Side-chain swaps in an antibody Fv modelled against an iron-sulfur cluster biogenesis protein

The surface covered by the binder centred on a short helix, flanked by strands and acidic loops, in an FeS cluster biogenesis domain-containing protein from Coccomyxa. All structures and effects on binding were computed, not measured, and may be mistaken.

Target sequence: MDSEPAAADHPAAMVKLSDAAVKRLRHVLETAASKDEIALRLTVEAGGCSGFSYKFDLGSGPTEDDYVVDCDGQKLIIDSVSHEFVKGATVDFADELIKSTFEVVDNPNAGGKCGCGSSFTPKDL

Starting Fv: VH: EVQLEESGPELVKPGASVKISCKASGYTRKRQLFNWLRQKPGQGLEWIGWVFPKARIYNEKFKDKATLTADTSSSIVYMHLSSLTSDDNAVYFCTRSYGHRWLYYWGEGTLLTVSS VL: DILMTQTPLSLPVSLGDQASISCRSSQSLFHKPNGRSVEWYLQKPGQSPTLLIYKISNRLSGVPDRFSGSGSGTDFTLKISRVEAEDLGVYYCFQYNDMLFTFGAGTKLEVK

The two are predicted to dock like this:
């Protein structure tokens, strides 16, 4: 009774996958040689125009410290530090004429962004 | 079991610099956050900054005093303190996170004495 | 920066008494995605601090149930229902909103 998972905190701390992001992940899995090992990882790193940047990688599934978003079997995994910087945000997929990329939108933790959209300044910094 | 081993006590002269280390041992995880904190004699805890593999954030008060670095291959973090004065006399703690509990594991502290 | 104002700074008690320690943040911690970003630590004499309560009200495993945390918005409270000798020391509230960390000044719980 007393050992509830920390991942079920506040709904506003959730990270969402847009319909476009879910669709893209499903497509990636349908074309992959091994579906069991594919998950999307979002990492916040130092760097970029605005001091921090979002990095997306495909790779193995979560560790026990990861925040996991599961939508229709498609998983987004975020380490605990990165989660603090992106909680409440949405992961979207932009499919444009000359580039296709996952991106973070509607991030309530961001004070500003570089023009390219892949960097941000945390609030209060 | 995770243990944090800080480097031993330091006695230095005013104006000098010092580099304090913190090594995590036991079961360690990828992408864990380390903090450095200060506690002056008889006073409360002050957060200096944290380091994560490719990110750092500093308390504004300490950004010109402390530099935090990490050796990502060995689970060791360092704090370099510069231009030391007697105002820097304190015990310096390192901590390591566990999930969203950012100060879960604590070192025993490193006593820094700046001789007057 | 979010300031954490802790009261009282000194709390003399008799063993067996109830103790209550207050912490107030300079801005609301509840309305943001991280609305549970408050922890309580105990530092016993001569020791490193240890975590007692995380996410406002969750006791860490091994912490006696006489400890309870509560609060929301800007007001947070740690209560000890029956103070024992092992509870003596300095209690700190701590917040990590936006990954910028601050502590309260501490409350020394001591025998009067």
């Amino acid at each position: 009774m007393d050992s509830e998972p920390a991942a079920a905190d506040h709904p506003a701390a959730m990270v969402k996958l847009s319909d476009a992001a879910v669709k893209r992940l499903r497509h990636v899995l349908e074309t992959a040689a091994s579906k069991d090992e594919i998950a999307l990882r979002l990492t916040v790193e130092a760097g970029g125009c605005s001091g921090f940047s979002y990095k997306f990688d495909l790779g193995s599934g979560p560790t026990e410290d990861d925040y996991v978003v599961d939508c229709d079997g498609q998983k987004l995994i975020i380490d605990s530090v990165s989660h603090e910087f992106v909680k409440g945000a949405t992961v979207d997929f932009a499919d444009e004429l000359i580039k296709s990329t996952f991106e973070v939108v509607d991030n309530p933790n961001a004070g500003g962004k570089c023009g390219c959209g892949s960097s941000f300044t945390p609030k209060d910094l | 079991e995770v243990q944090l081993e800080e480097s031993g006590p330091e006695l230095v002269k005013p104006g000098a610099s010092v580099k304090i280390s913190c090594k995590a041992s036991g079961y360690t995880r990828k992408r864990q956050l380390f903090n450095w904190l200060r506690q002056k004699p008889g006073q409360g805890l002050e957060w200096i900054g944290w380091v994560f593999p490719k990110a750092r954030i500093y308390n504004e008060k300490f950004k010109d005093k402390a530099t935090l670095t990490a050796d990502t291959s060995s689970s060791i973090v360092y704090m370099h303190l510069s231009s030391l004065t007697s105002d820097d006399n304190a015990v310096y703690f390192c901590t390591r996170s566990y999930g969203h509990r950012w100060l879960y594991y604590w070192g025993e502290g490193t006593l820094l004495t700046v001789s007057s | 920066d979010i300031l954490m104002t802790q009261t009282p700074l000194s709390l003399p008690v008799s063993l067996g008494d109830q103790a209550s320690i207050s912490c107030r943040s300079s801005q609301s911690l509840f309305h943001k995605p991280n609305g549970r970003s408050v922890e309580w630590y105990l530092q016993k004499p001569g020791q490193s601090p240890t975590l007692l309560i995380y996410k406002i009200s969750n006791r860490l495993s091994g912490v006696p149930d006489r400890f309870s945390g509560s609060g929301s918005g800007t007001d947070f409270t740690l209560k000890i229902s029956r103070v024992e000798a092992e509870d003596l020391g300095v209690y700190y509230c701590f917040q990590y909103n936006d990954m910028l960390f601050t502590f309260g000044a501490g409350t020394k719980l001591e025998v009067k």

Residues were numbered sequentially along each chain, and those marked heavy or light belong to the antibody. Each round was compared with the parent, the best design up to that point.

Round 1 swapped heavy phenylalanine 52 to tyrosine and heavy histidine 100 to asparagine, and predicted affinity fell. In the parent, heavy Phe52 lay against target Asp79 and Val81, while heavy His100 hydrogen-bonded to target His83 and Glu84. The variant could not be placed reliably, so any disruption of these contacts remained conjecture.

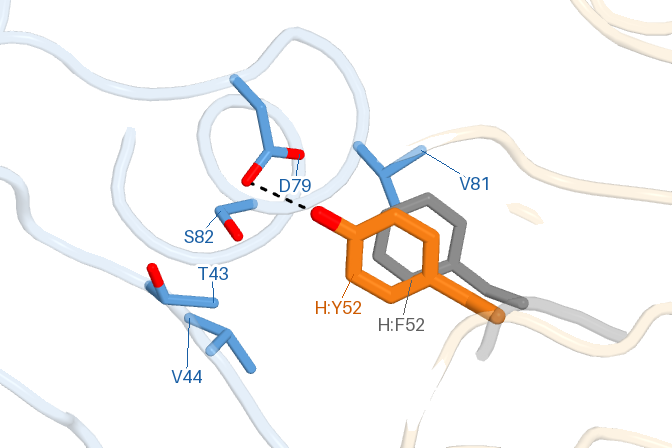
Heavy phenylalanine 52 to tyrosine near target Asp79 and Val81, with the old side chain gray, the new one orange and target residues blue. Throughout, dashed lines are the polar contacts of just the one model drawn; the discussion ignores those that don't recur across predictions.

In round 2, heavy arginine 29 to asparagine, phenylalanine 52 to histidine and tyrosine 98 to threonine were predicted to be strongly deleterious. Heavy Arg29 had formed salt bridges with target Glu64 and Asp65, which heavy Tyr98 only grazed. With no dependable model of the complex, the loss could not be assigned to one swap.

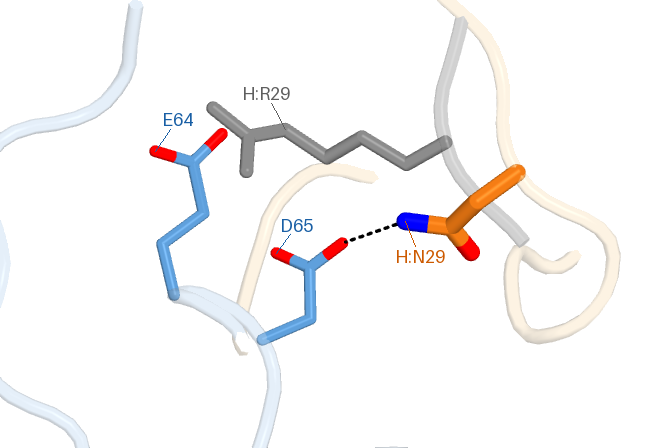
Heavy arginine 29 to asparagine, with target Glu64 and Asp65.

Round 3 paired heavy histidine 100 to leucine with light leucine 100 to tryptophan, and was predicted to bind much worse. Its placement was uncertain. Leucine could not reproduce the histidine's hydrogen bonds to the helix, and tryptophan may have been too bulky where light Leu100 had met target Asp124 and Leu125.

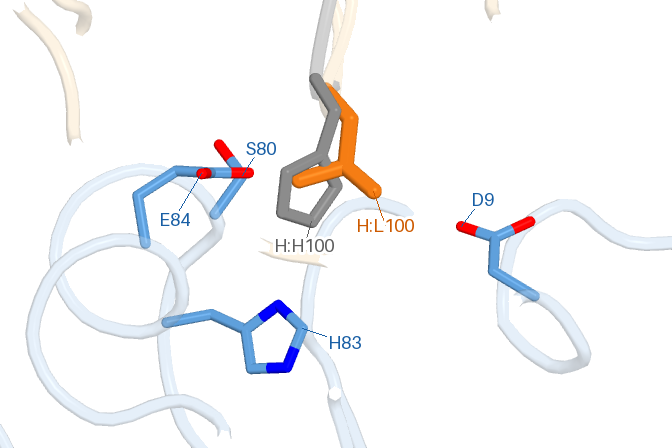
Heavy histidine 100 to leucine, overlaid on the parent's pose, with target Ser80, His83 and Glu84.

With heavy alanine 55 to serine and isoleucine 57 to glutamate in round 4, predicted affinity was far lower. Heavy Ala55 had scarcely reached the target, but heavy Ile57 had rested on target Phe52, Phe85 and Leu125. A charge in that hydrophobic patch was a plausible cause, although no trustworthy structure emerged.

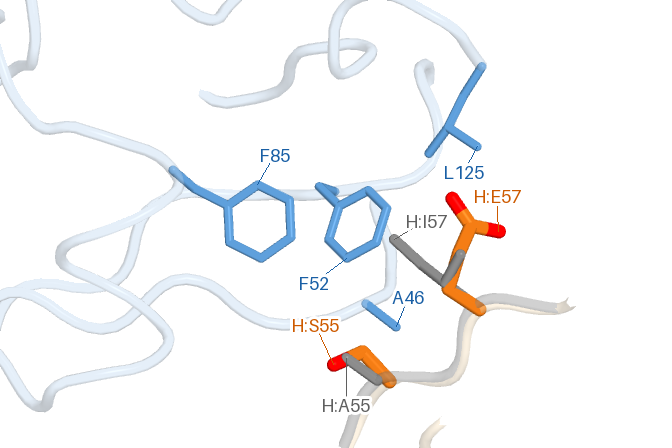
Heavy alanine 55 to serine and isoleucine 57 to glutamate, overlaid on the parent's pose, with target Ala46, Phe52, Phe85 and Leu125.

Heavy arginine 31 to tyrosine and glycine 99 to serine, in round 5, were predicted to diminish binding. Heavy Arg31 had touched target Asp79, despite the nearby positive charge of target Arg41, and the backbone of heavy Gly99 had hydrogen-bonded to target Ser80. Removing the like-charge pair brought no net benefit, and the poorly defined complex offered no explanation.

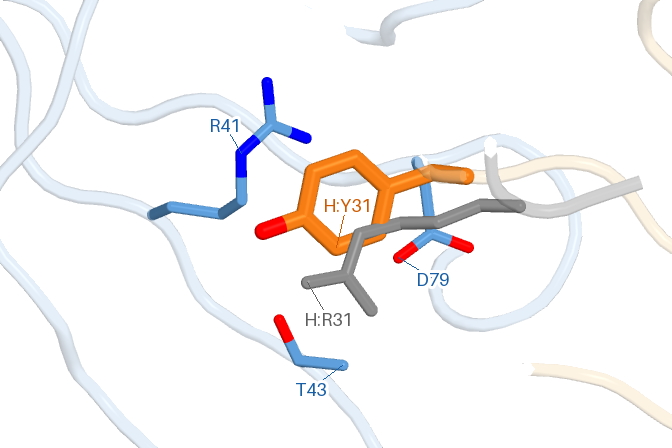
Heavy arginine 31 to tyrosine, with target Arg41, Thr43 and Asp79.

Round 6 changed only heavy tryptophan 102 to tyrosine, and was predicted to bind worse. The indole had spanned target Ser80, Val81 and Glu84. The variant's position was unresolved, but a smaller ring probably covered this face of the helix less well.

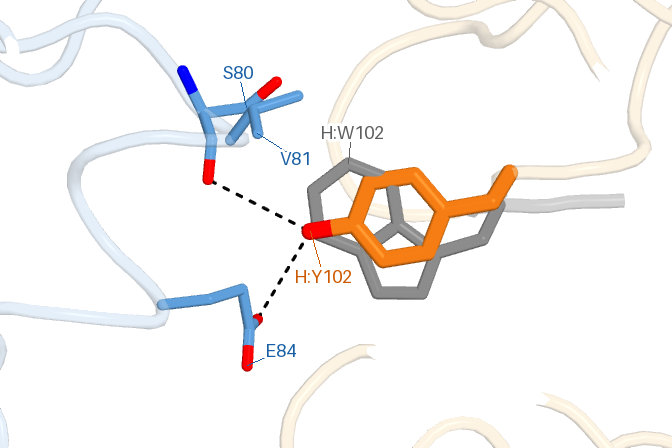
Heavy tryptophan 102 to tyrosine, with target Ser80, Val81 and Glu84.

In round 7, heavy arginine 29 to asparagine on its own was predicted to be beneficial. The salt bridges to target Glu64 and Asp65 gave way to packing and a hydrogen bond with target Thr63. Elsewhere, contacts appeared with the target's N-terminal segment, while heavy Ile57 lost target Phe52. Exposed salt bridges often contribute little, so a short polar residue may have fitted better. This design became the parent, and suggested that the other swaps had caused the predicted loss in round 2.

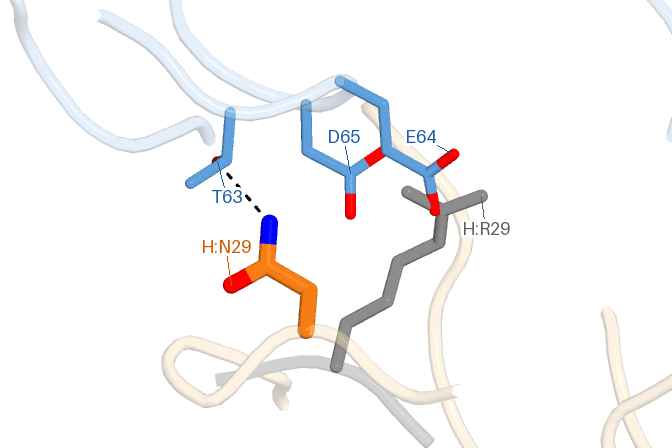
Heavy arginine 29 to asparagine, with target Thr63, Glu64 and Asp65.

Light histidine 31 to aspartate, in round 8, lowered predicted affinity. Neither residue made a stable contact with the target, though light Asp98 lost its contact with target Asp124. The contacts left the result largely unexplained, and the histidine was kept.

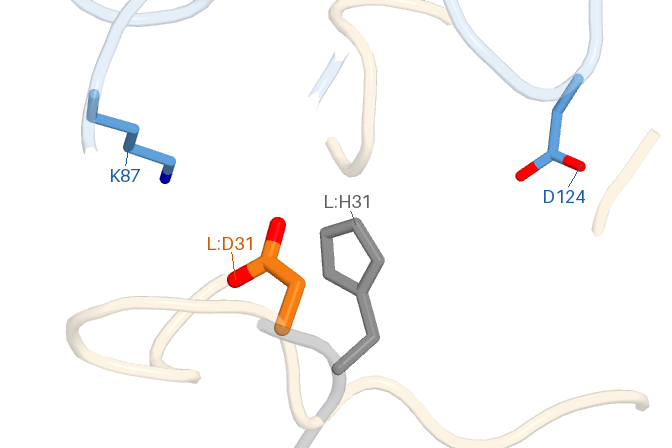
Light histidine 31 to aspartate, with target Lys87 and Asp124.

Round 9 combined heavy phenylalanine 52 to arginine, heavy glycine 99 to histidine and light proline 33 to aspartate, and predicted affinity rose. Heavy Arg52 still lay on target Val81, but now formed a salt bridge with Asp79 and hydrogen bonds with Ser82 and the Val44 backbone. Its long, charged side chain seemed suited to a site that was both nonpolar and acidic. Heavy His99 kept the glycine's backbone bonds to target Asp65 and Ser80, adding a side-chain bond to Asp65 and packing against Glu64 and Asp65. Light residue 33 exchanged target Ala12 and Lys87 for His10. All three swaps were carried forward, their separate contributions unknown.

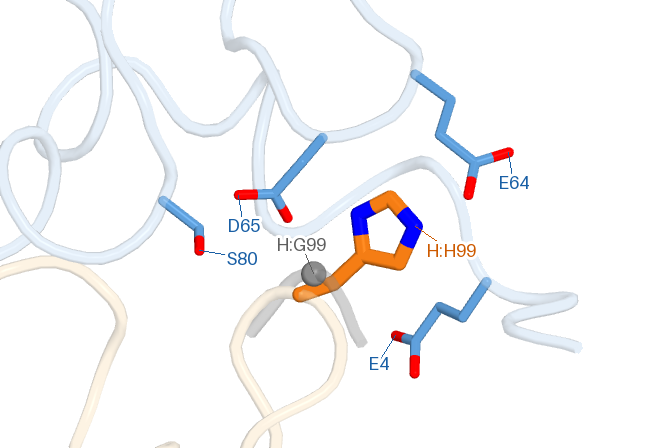
Heavy glycine 99 to histidine, with target Glu64, Asp65 and Ser80.

For round 10, heavy arginine 52 to proline, light asparagine 58 to leucine and light tyrosine 96 to lysine were predicted to diminish binding sharply. No convincing complex was obtained. Proline could supply none of the arginine's polar bonds and may have distorted the loop. Light Tyr96 had also rested on target Glu84, whereas light Asn58 had no consistent partner.

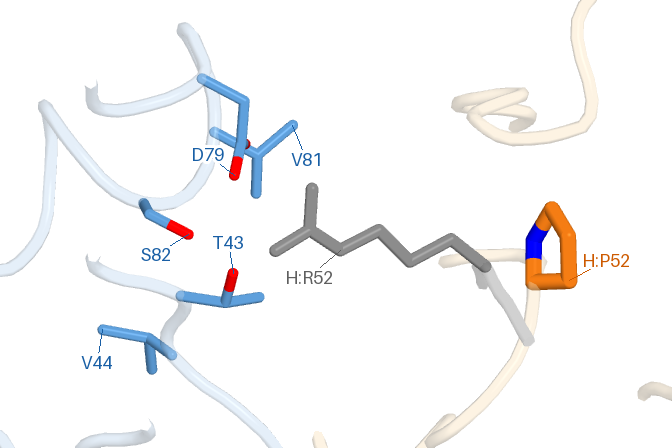
Heavy arginine 52 to proline, overlaid on the parent's pose, with target Val44, Asp79, Val81 and Ser82.

Round 11 swapped light aspartate 33 to histidine, which was predicted to be deleterious. Where the aspartate had touched target His10, the histidine met Ala12, Lys87 and Pro108 and hydrogen-bonded to the Ala12 backbone. However, heavy His99 lost its backbone bond to target Asp65, so the local gains may have come at a cost elsewhere.

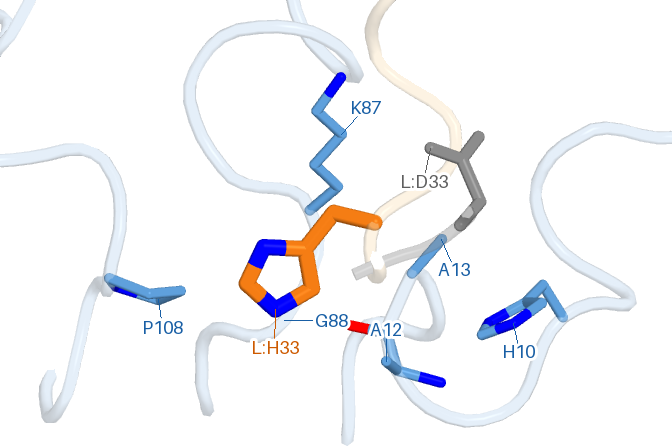
Light aspartate 33 to histidine, with target His10, Ala12, Lys87 and Pro108.

Predicted affinity was lower after round 12, which made heavy histidine 100 to aspartate and light tyrosine 54 to arginine. Heavy Asp100 only brushed target Tyr67 and Ser80, giving up the histidine's packing on the helix and its bond to Glu84, perhaps through repulsion by that glutamate. Light residue 54, in the framework, lost a faint contact with the target's N-terminus, and heavy-chain bonds around target Asp65 were rearranged.

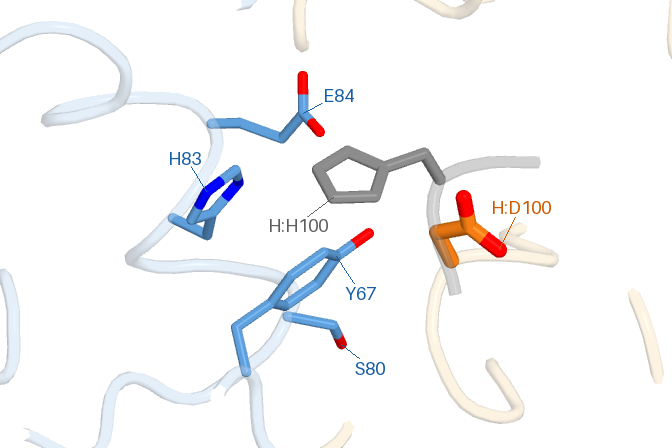
Heavy histidine 100 to aspartate, with target Tyr67, Ser80, His83 and Glu84.

In round 13, heavy histidine 99 to tyrosine and arginine 101 to histidine were predicted to bind far worse. Heavy Arg101 had hardly reached target Asp2, while heavy His99 had been bonded to target Asp65 and Ser80. Tyrosine may have fitted poorly there, or the lost positive charge may have mattered; the model was too uncertain to decide.

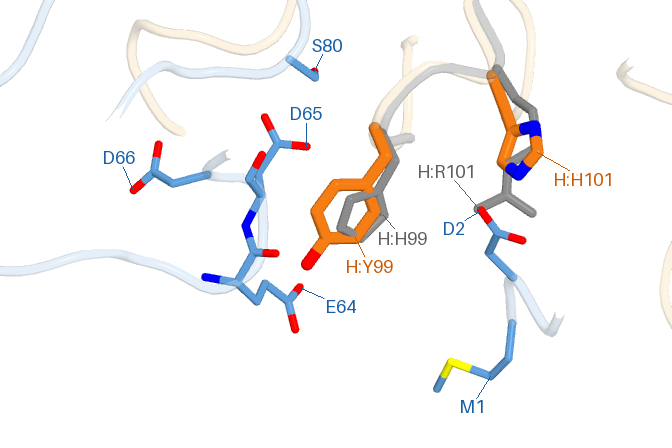
Heavy histidine 99 to tyrosine and arginine 101 to histidine, overlaid on the parent's pose, with target Asp2, Glu64, Asp65 and Ser80.

Light aspartate 98 to arginine and leucine 100 to lysine, in round 14, were predicted to boost binding. Light Asp98 had faced the like charge of target Asp124; arginine formed a salt bridge with it instead, although it also lay against the positive Lys123. Light Lys100 kept the contact with target Leu125 but not Asp124. The charge reversal was the likelier contributor, though it was not tested alone, and both swaps passed into the parent.

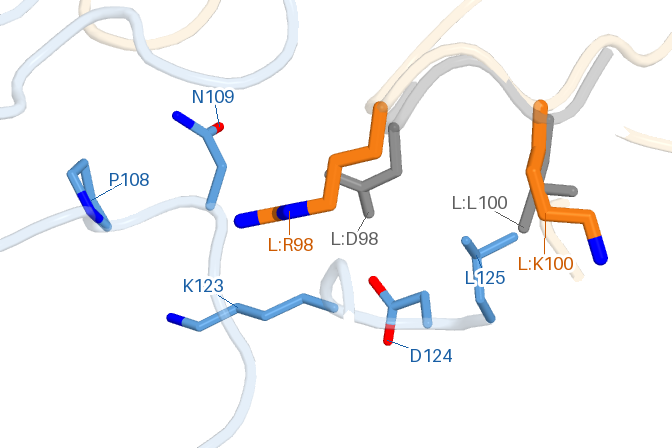
Light aspartate 98 to arginine and leucine 100 to lysine, with target Lys123, Asp124 and Leu125.

Round 15 introduced heavy glutamine 32 to lysine and alanine 55 to leucine, and predicted affinity was higher. Heavy Lys32 replaced a hydrogen bond to target Asp65 with salt bridges to Glu64 and Asp65. Heavy Leu55 settled against target Val44, Glu45, Ala46 and Phe52, apparently filling space that alanine had left open. Contacts from heavy His99 to target Glu64 and light Tyr96 to target Glu84 were lost. Either swap could have supplied the gain, and both were retained.

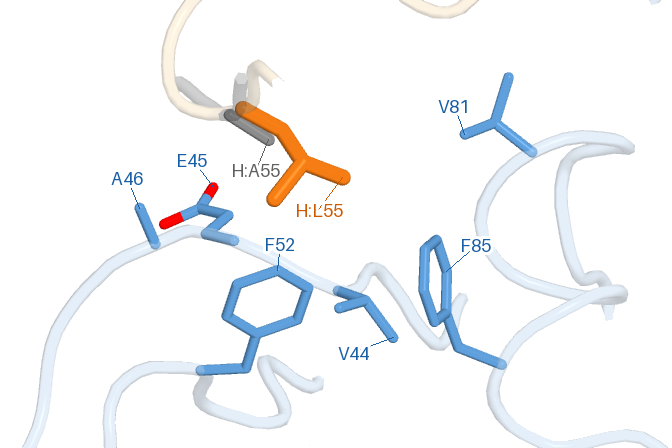
Heavy alanine 55 to leucine, with target Val44, Glu45, Ala46 and Phe52.

The best design thus combined the swaps of rounds 7, 9, 14 and 15. It was predicted to bind far better than the starting Fv, with a confidently modelled interface.

Final Fv: VH: EVQLEESGPELVKPGASVKISCKASGYTNKRKLFNWLRQKPGQGLEWIGWVRPKLRIYNEKFKDKATLTADTSSSIVYMHLSSLTSDDNAVYFCTRSYHHRWLYYWGEGTLLTVSS VL: DILMTQTPLSLPVSLGDQASISCRSSQSLFHKDNGRSVEWYLQKPGQSPTLLIYKISNRLSGVPDRFSGSGSGTDFTLKISRVEAEDLGVYYCFQYNRMKFTFGAGTKLEVK

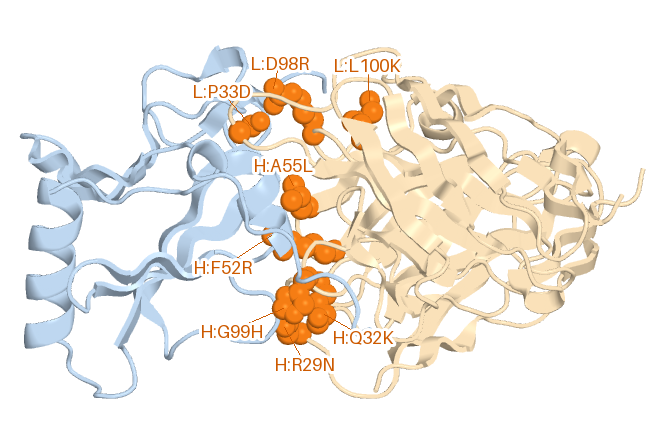
The final complex, with the target pale blue, the binder pale orange and side chains that differ from the start as orange spheres.

Taken together, the predictions favored covering the target's helix from Ser80 to Phe85 with tryptophan at heavy 102 and a hydrogen-bonding histidine at heavy 100, supported by heavy Trp50 and light Met99. The patch around target Phe52 suited aliphatic residues at heavy 55 and 57. Acidic sites suited well-placed positive or hydrogen-bonding groups: heavy Arg52 at target Asp79, heavy Lys32 and His99 at the Glu64 and Asp65 loop, and light Arg98 at Asp124. Positive charge was not preferred everywhere, since asparagine outperformed arginine at heavy 29.

The predictions argued against a smaller ring at heavy 102, aspartate at light 31 and histidine at light 33. They also discouraged acidic residues at heavy 57 or 100, proline at heavy 52 and tryptophan at light 100, although that evidence came only from combined swaps.